Reshaping a minibinder against bacterial archease

The target was bacterial archease, a protein from a family known for assisting RNA ligation. The site comprised an exposed strand edge, the face of a neighboring helix and a nearby stretch of strand and loop.

Target sequence: MAGSFELIDHTGDVGLQVRADTLEELFETAARGLFSLMLEDPDTVRPIRRREVVVRAADLEELLVSWLSELNFLFSTEGVLFARFKVHGVETNGKAILKAQVAGEPYDPERHELRLEIKAVTFHKLFVGKTDDHWEARVIFDI

Starting minibinder, 82 residues: RTVVRIRFQRDGSEVRVQIRLEIPDDDDDDVILYEIESLRFPATTSRERILARAAELLEEDYGLSDDEIEFIVDDLASASSR

Predicted complex (target, then binder):
């Protein structure tokens, strides 16, 4: 298993705690966590249309927010849900840069059951860091 | 004409700006490239100056001149609004 996440639900705070062996897996796992929050069953999404995503930011925390914000934007504005997340690389020399391919399909209310709507990915208690053995991240959403 | 979406999010004394481009693959309708640049400004920075910096970045890094760009501007909820 590439990584794991736990849901955060504390008195109006909804978010993810993410753990992974690599930085690429950390960002993939965060994306899986986002769609697990949004959907009752993320497995109902078919990965039939691909998108390439490149995100550039000043640091890893901004990179995480921008990554998840783009995926949430594609759902909230364009009605697209994703099921596959392949992060090809995360570069940290100078600016932080993520390059990924995501795959999914248009939202279909007869097939996809929504659990909750995310209004924004926030910087509240935002964290991305490495220990000796793994990467960890925390992100809180505004619902 | 290239549509560029600019999204603003206030975070305390700063404003965070996401500049996003959508670049379709000419040969494969299932493949779209999304380029996202994240920038940070003092909250006192005018929207006009932020848009000017975005236009400069688009020209320098993407080769897009002012007359090739159509901006769509959005405001996101502040991180501290709760």

All structures and outcomes here were computed rather than measured, so each effect on binding is a prediction.

At the start, the binder's third strand and the loop before it paired with the target backbone from R50 to R56. Its first two strands faced target E62, E70 and F73 on the helix and reached target F123. Each step applied substitutions to the current lead, the best binder so far.

1. The first step was V31->I + S78->T, both in binder loops. V31 had grazed target R50 and E52, while S78 had no lasting contact. The predicted effect was neutral, and the starting design remained the lead. I31 made no stable contact and T78 only brushed target D142, suggesting that neither added much to the interface.

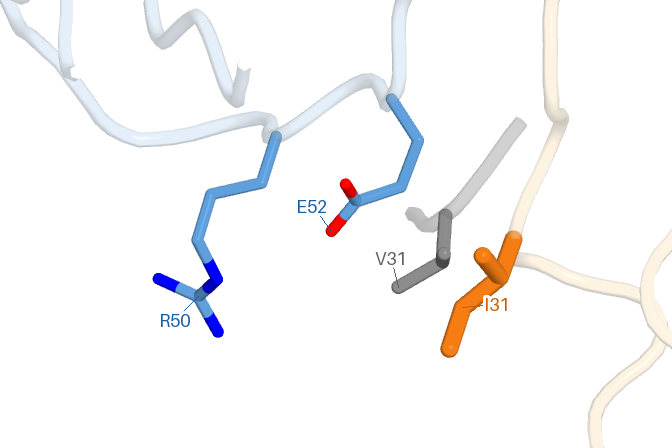
V31->I is shown near target R50 and E52, with the old side chain gray, the new one orange and target residues blue. The close-ups each come from a single predicted structure, whose polar contacts are dashed; the discussion ignores those that don't recur across predictions.

2. Next came D30->P + R40->K + S81->A. Loop residue D30 had formed a salt bridge with target R49 and backbone hydrogen bonds to target R50 and R51. Third-strand R40 had paired with target D59 and E62, and S81 had no steady partner. The variant underperformed in silico. P30 lost the aspartate's contacts, and K40 kept only target E62. Proline lacks both a charge and a backbone NH, which may have mattered, although the lost bridge at position 40 could also have contributed.

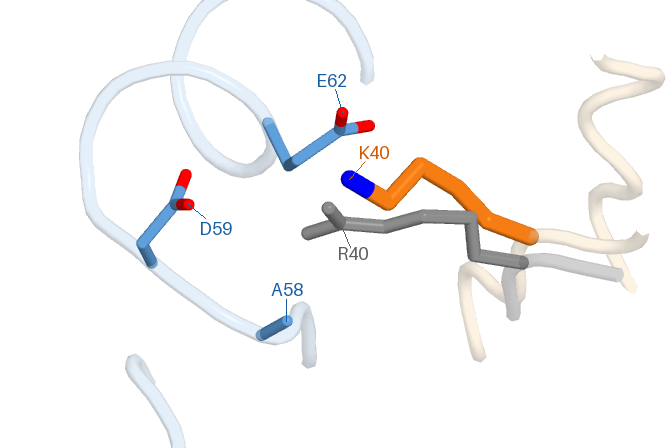
R40->K is shown beside target A58, D59 and E62.

3. R20->Q + V31->I replaced the lightly engaged loop valine and a second-strand arginine that had lain against target F73 and formed a salt bridge with target E70. This pair came out far behind in the prediction. No reliable bound arrangement emerged, so new contacts could not be read. Because V31->I had been tolerated in step 1, losing the positive charge near target E70 was a plausible cause.

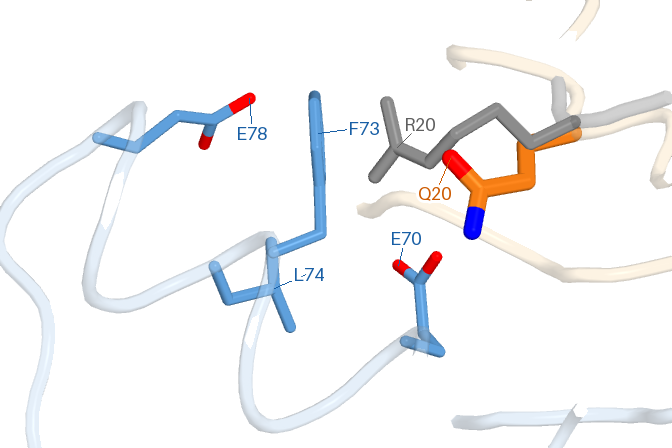
R20->Q is overlaid on the earlier design's pose, near target E70, F73, L74 and E78.

4. This step combined I36->V + R40->Q + D74->L. I36 had joined the strand pairing and rested on target V55 and E70, R40 had bridged target D59 and E62, and D74 had skimmed target F73. The predicted effect was negative. V36 preserved the isoleucine's contacts and L74 settled against target F73, but Q40 offered a hydrogen bond to target E62 in place of the salt bridges. As in step 2, weaker pairing with that acidic patch may have been costly.

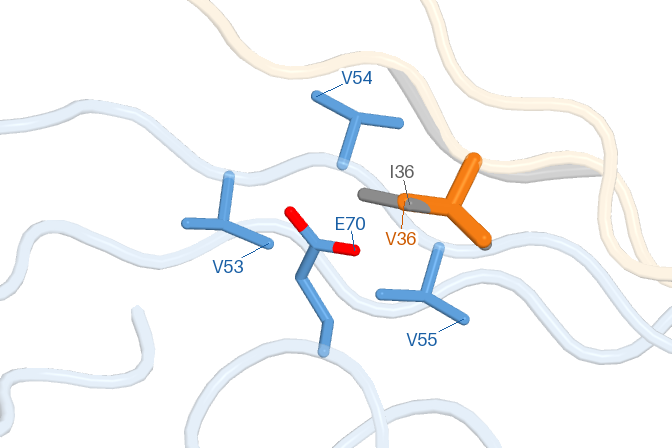
I36->V is shown with target V53, V54, V55 and E70.

5. R20->K + E22->D kept both second-strand charges on shorter side chains. R20 had touched target E70 and F73, while E22 had sat near the like-charged target E78. The variant came out behind in the prediction. K20 retained the salt bridge but lost target F73, and D22 remained near target E78. Arginine's flat guanidinium group probably covered the aromatic ring better than lysine could.

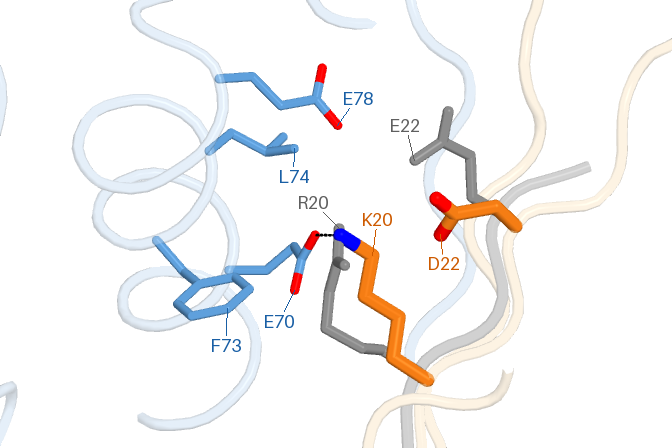
R20->K + E22->D is shown facing target E70, F73, L74 and E78.

6. V31->K + I36->S + E37->W altered the loop and third strand. V31 had lain at the fringe, I36 had contacted target V55 and E70, and E37 had formed salt bridges with target R56 and K95. In silico the design underperformed, and its placement on the target was uncertain. Losing both hydrophobic packing and charge pairing was a possible explanation.

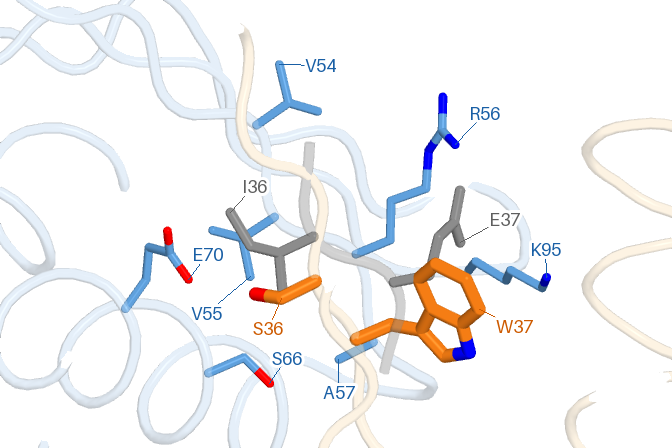
I36->S + E37->W is shown among target V55, R56, E70 and K95.

7. In D30->Q + V31->L + R82->M, all the positions lay in loops. D30 and R82 had formed salt bridges with target R49 and D142, respectively, and V31 had grazed target R50 and E52. The predicted effect was strongly negative, leaving the starting design as the current lead. Without a dependable model of the complex, the removal of those charge pairs could only be suspected as the cause.

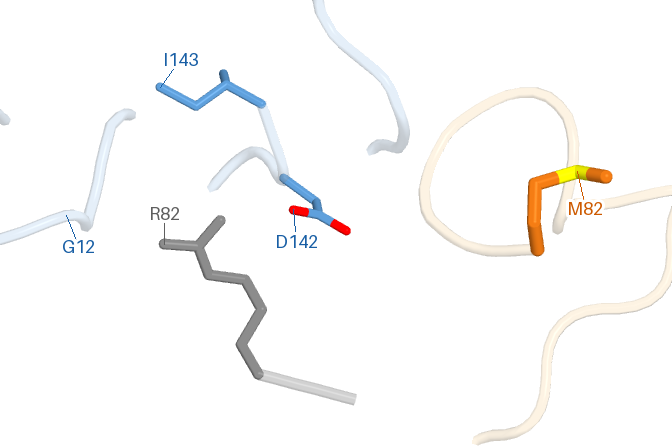
R82->M is overlaid on the earlier design's pose, beside target G12, D142 and I143.

8. R20->Q + I32->P + E35->I followed. R20 had engaged target E70 and F73, I32 had touched target R51 and bonded to the backbone of target E52, and E35 had contacted target V54 and bridged to target R56. The variant came out ahead in the prediction and became the current lead. Q20 hydrogen-bonded to target E70, P32 kept the backbone bond, and I35 only brushed target V54. Binder R7 gained a salt bridge with target E70, perhaps supplying compensation that step 3 lacked. Proline may also have stiffened the loop, but no substitution could be credited alone.

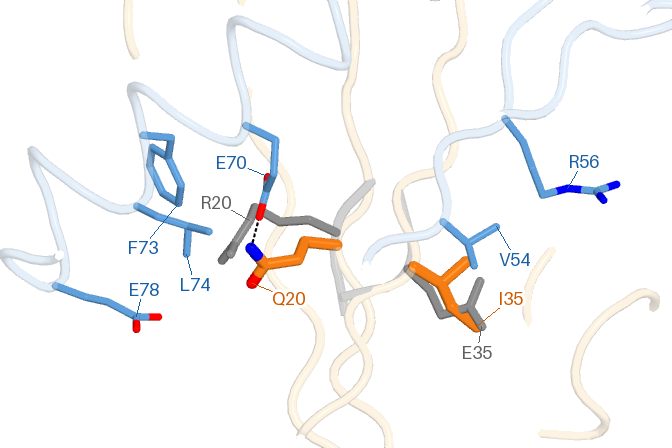
R20->Q + E35->I is shown with target V54, R56, E70 and F73.

9. R7->E + V31->L reversed a first-strand charge and enlarged the loop residue. R7 had bridged to target E70 and leaned on target F73, while V31 by then rested against target R50 and R51. The design underperformed badly in silico. E7 still touched target F73 but lost the salt bridge, and L31 contacted target R50 and E52. Placing an acid near target E70 was the likeliest problem.

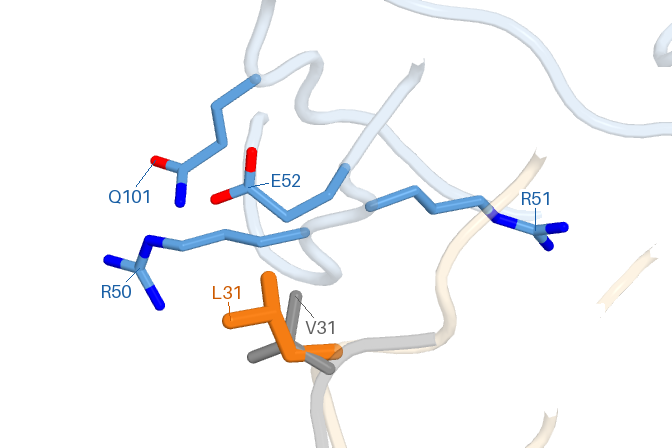
V31->L is shown near target R50, R51, E52 and Q101.

10. With R7->K + L33->A, the old contacts were those of R7 with target E70 and F73 and of third-strand L33 with target E52. The prediction put this variant far behind, with no trustworthy binding geometry. Positive charge alone may not have been enough at position 7, though trimming L33 could also have weakened the strand or its packing.

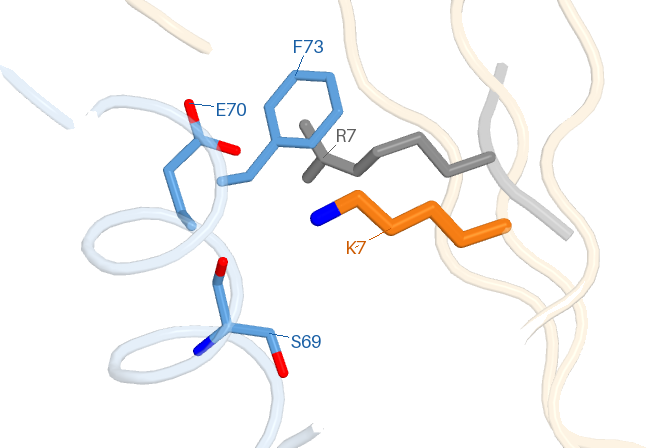
R7->K is shown beside target S69, E70 and F73.

11. R7->Y + Q18->T + I35->W touched each of the first three strands. R7 had held target E70 and F73, whereas Q18 had merely skimmed target S66 and S69, and I35 target V54. A large negative effect was predicted. The complex could not be modeled with confidence, but the result fitted a preference for arginine at position 7, which was never tested alone.

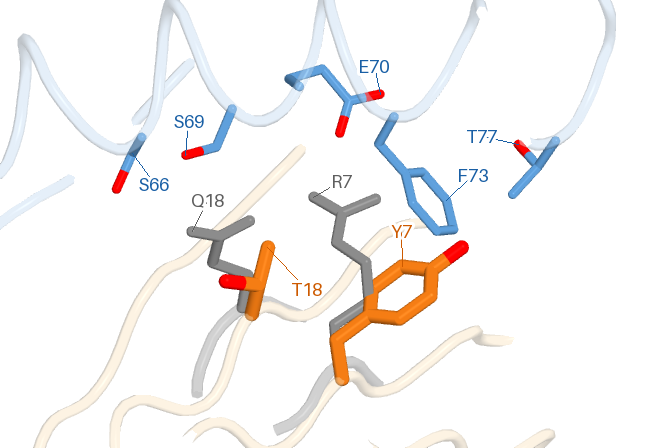
R7->Y + Q18->T is overlaid on the earlier design's pose, near target S66, S69, E70 and F73.

12. The next pair was R16->Y + I36->V. In the current lead, second-strand R16 had rested on target F123, and I36 on target V55 and E70. The variant outperformed that lead in silico and replaced it. Y16 lay against both target E62 and F123, while V36 retained its packing and backbone bonds. Binder Q9 and Q20 also gained packing against target F123 and F73, respectively. The tyrosine ring plausibly fitted this surface better, although valine's preference for strands may have helped.

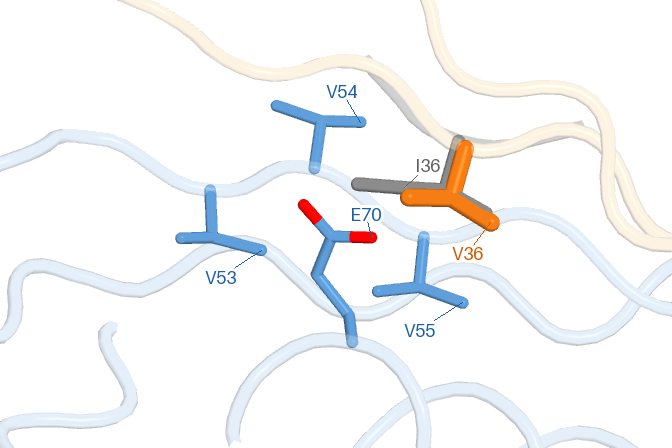
I36->V is shown against target V53, V54, V55 and E70.

13. R5->H + Y34->S + S38->M changed the first and third strands. R5 had touched target F73. Y34 had lain against target R51 and L74 and hydrogen-bonded to target E78, while S38 had hydrogen-bonded to target E62 and S66. The predicted effect was positive, and all three were carried forward. H5 kept the aromatic contact, S34 hydrogen-bonded to target R51 and E70, and M38 nestled among target E62, V65, S66 and F123. Strand pairing persisted, and binder E22 gained a salt bridge with target R51. Methionine may have filled a partly hydrophobic space while serine made room for polar contacts, but their contributions were not separated.

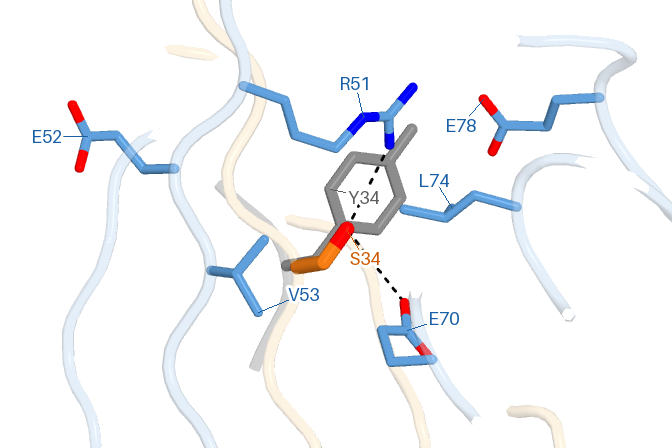
Y34->S is shown among target R51, E70, L74 and E78.

14. In R1->F + E14->N + L33->V, only L33 had held a steady partner, target E52. The variant came out level in the prediction and was not kept. F1 and N14 made no lasting contacts and V33 still touched target E52, which probably explained the lack of change.

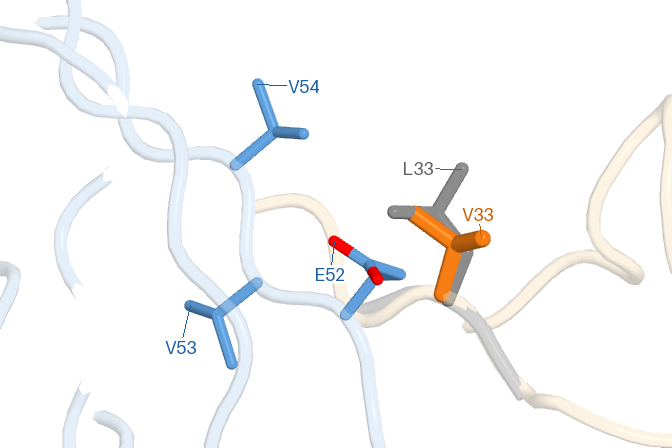
L33->V is shown beside target E52, V53 and V54.

15. Y16->V + E22->S shrank two second-strand residues. Y16 had covered target E62 and F123, and E22 had bridged to target R51 while lying near the acidic target E70 and E78. This design underperformed the current lead in silico. V16 kept only target F123, and S22 scarcely reached target R51 and E78. Either the reduced packing or the lost salt bridge could have been responsible.

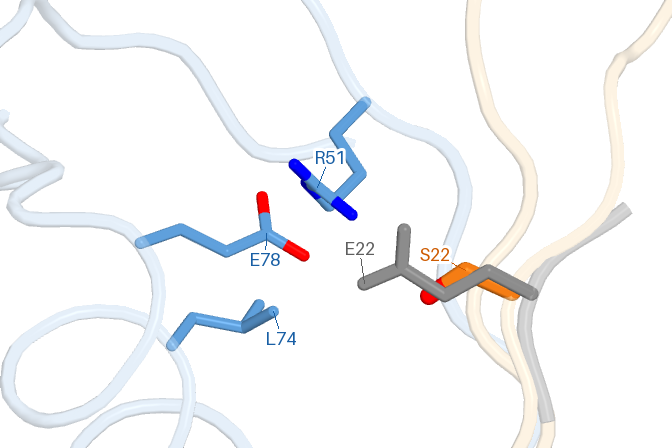
E22->S is shown with target R51, L74 and E78.

16. E22->S + V31->I + L33->V brought together substitutions seen earlier. E22 had paired with target R51, V31 had lain along target R50, R51 and E52, and L33 had touched target E52. The predicted effect was neutral, so the current lead stood. S22 again lost the salt bridge, while I31 and V33 kept most of the packing. That tolerance suggested that Y16->V had been the larger liability in step 15.

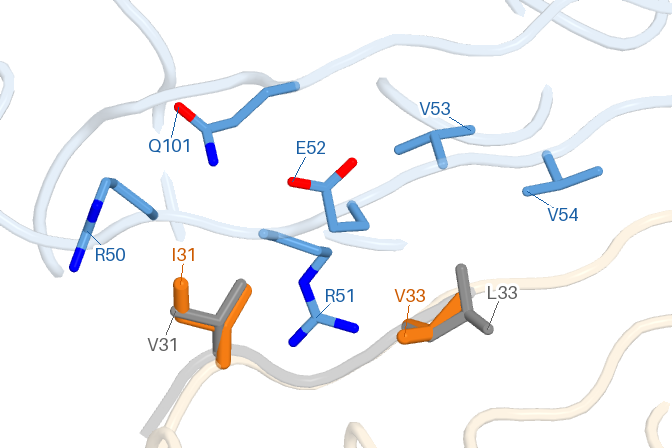
V31->I + L33->V is shown along target R50, R51, E52 and V54.

The best design was the lead from step 13, which came out far ahead of the start in the prediction and had a confidently modeled interface. It carried R5->H + R16->Y + R20->Q + I32->P + Y34->S + E35->I + I36->V + S38->M.

Final sequence: RTVVHIRFQRDGSEVYVQIQLEIPDDDDDDVPLSIVEMLRFPATTSRERILARAAELLEEDYGLSDDEIEFIVDDLASASSR

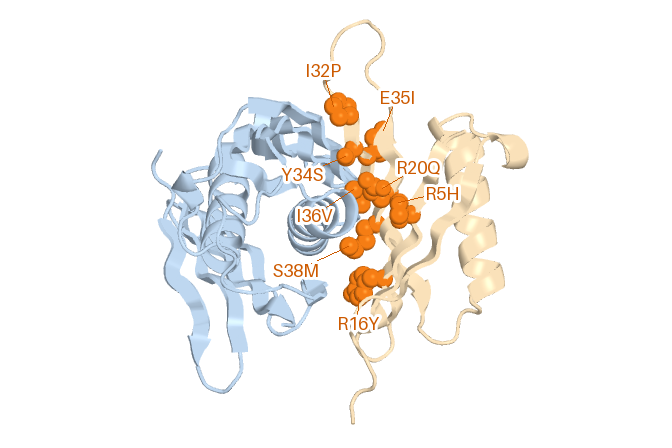
The final complex is shown with the target pale blue, the binder pale orange and side chains that differ from the start as orange spheres.

Against this target, the predictions favored a binder whose positions 32, 34, 36 and 38 paired with the backbone of target E52, V54 and R56. The preferred combination placed proline at 32, a small polar residue at 34, a branched hydrophobic residue at 36 and methionine at 38. Target E70 and F73 were best met by binder R7 with Q20 alongside, and target E62 and F123 by an aromatic ring at binder position 16.

The predictions also favored keeping binder D30, E37 and R40, which began opposite complementary charges, while tolerating serine at 22 and conservative hydrophobic swaps such as I31 and V33. They disfavored variants that shrank Y16, gave up R20 without another salt bridge to target E70 or, above all, replaced R7. Because substitutions always came in groups, each of these preferences remained an inference.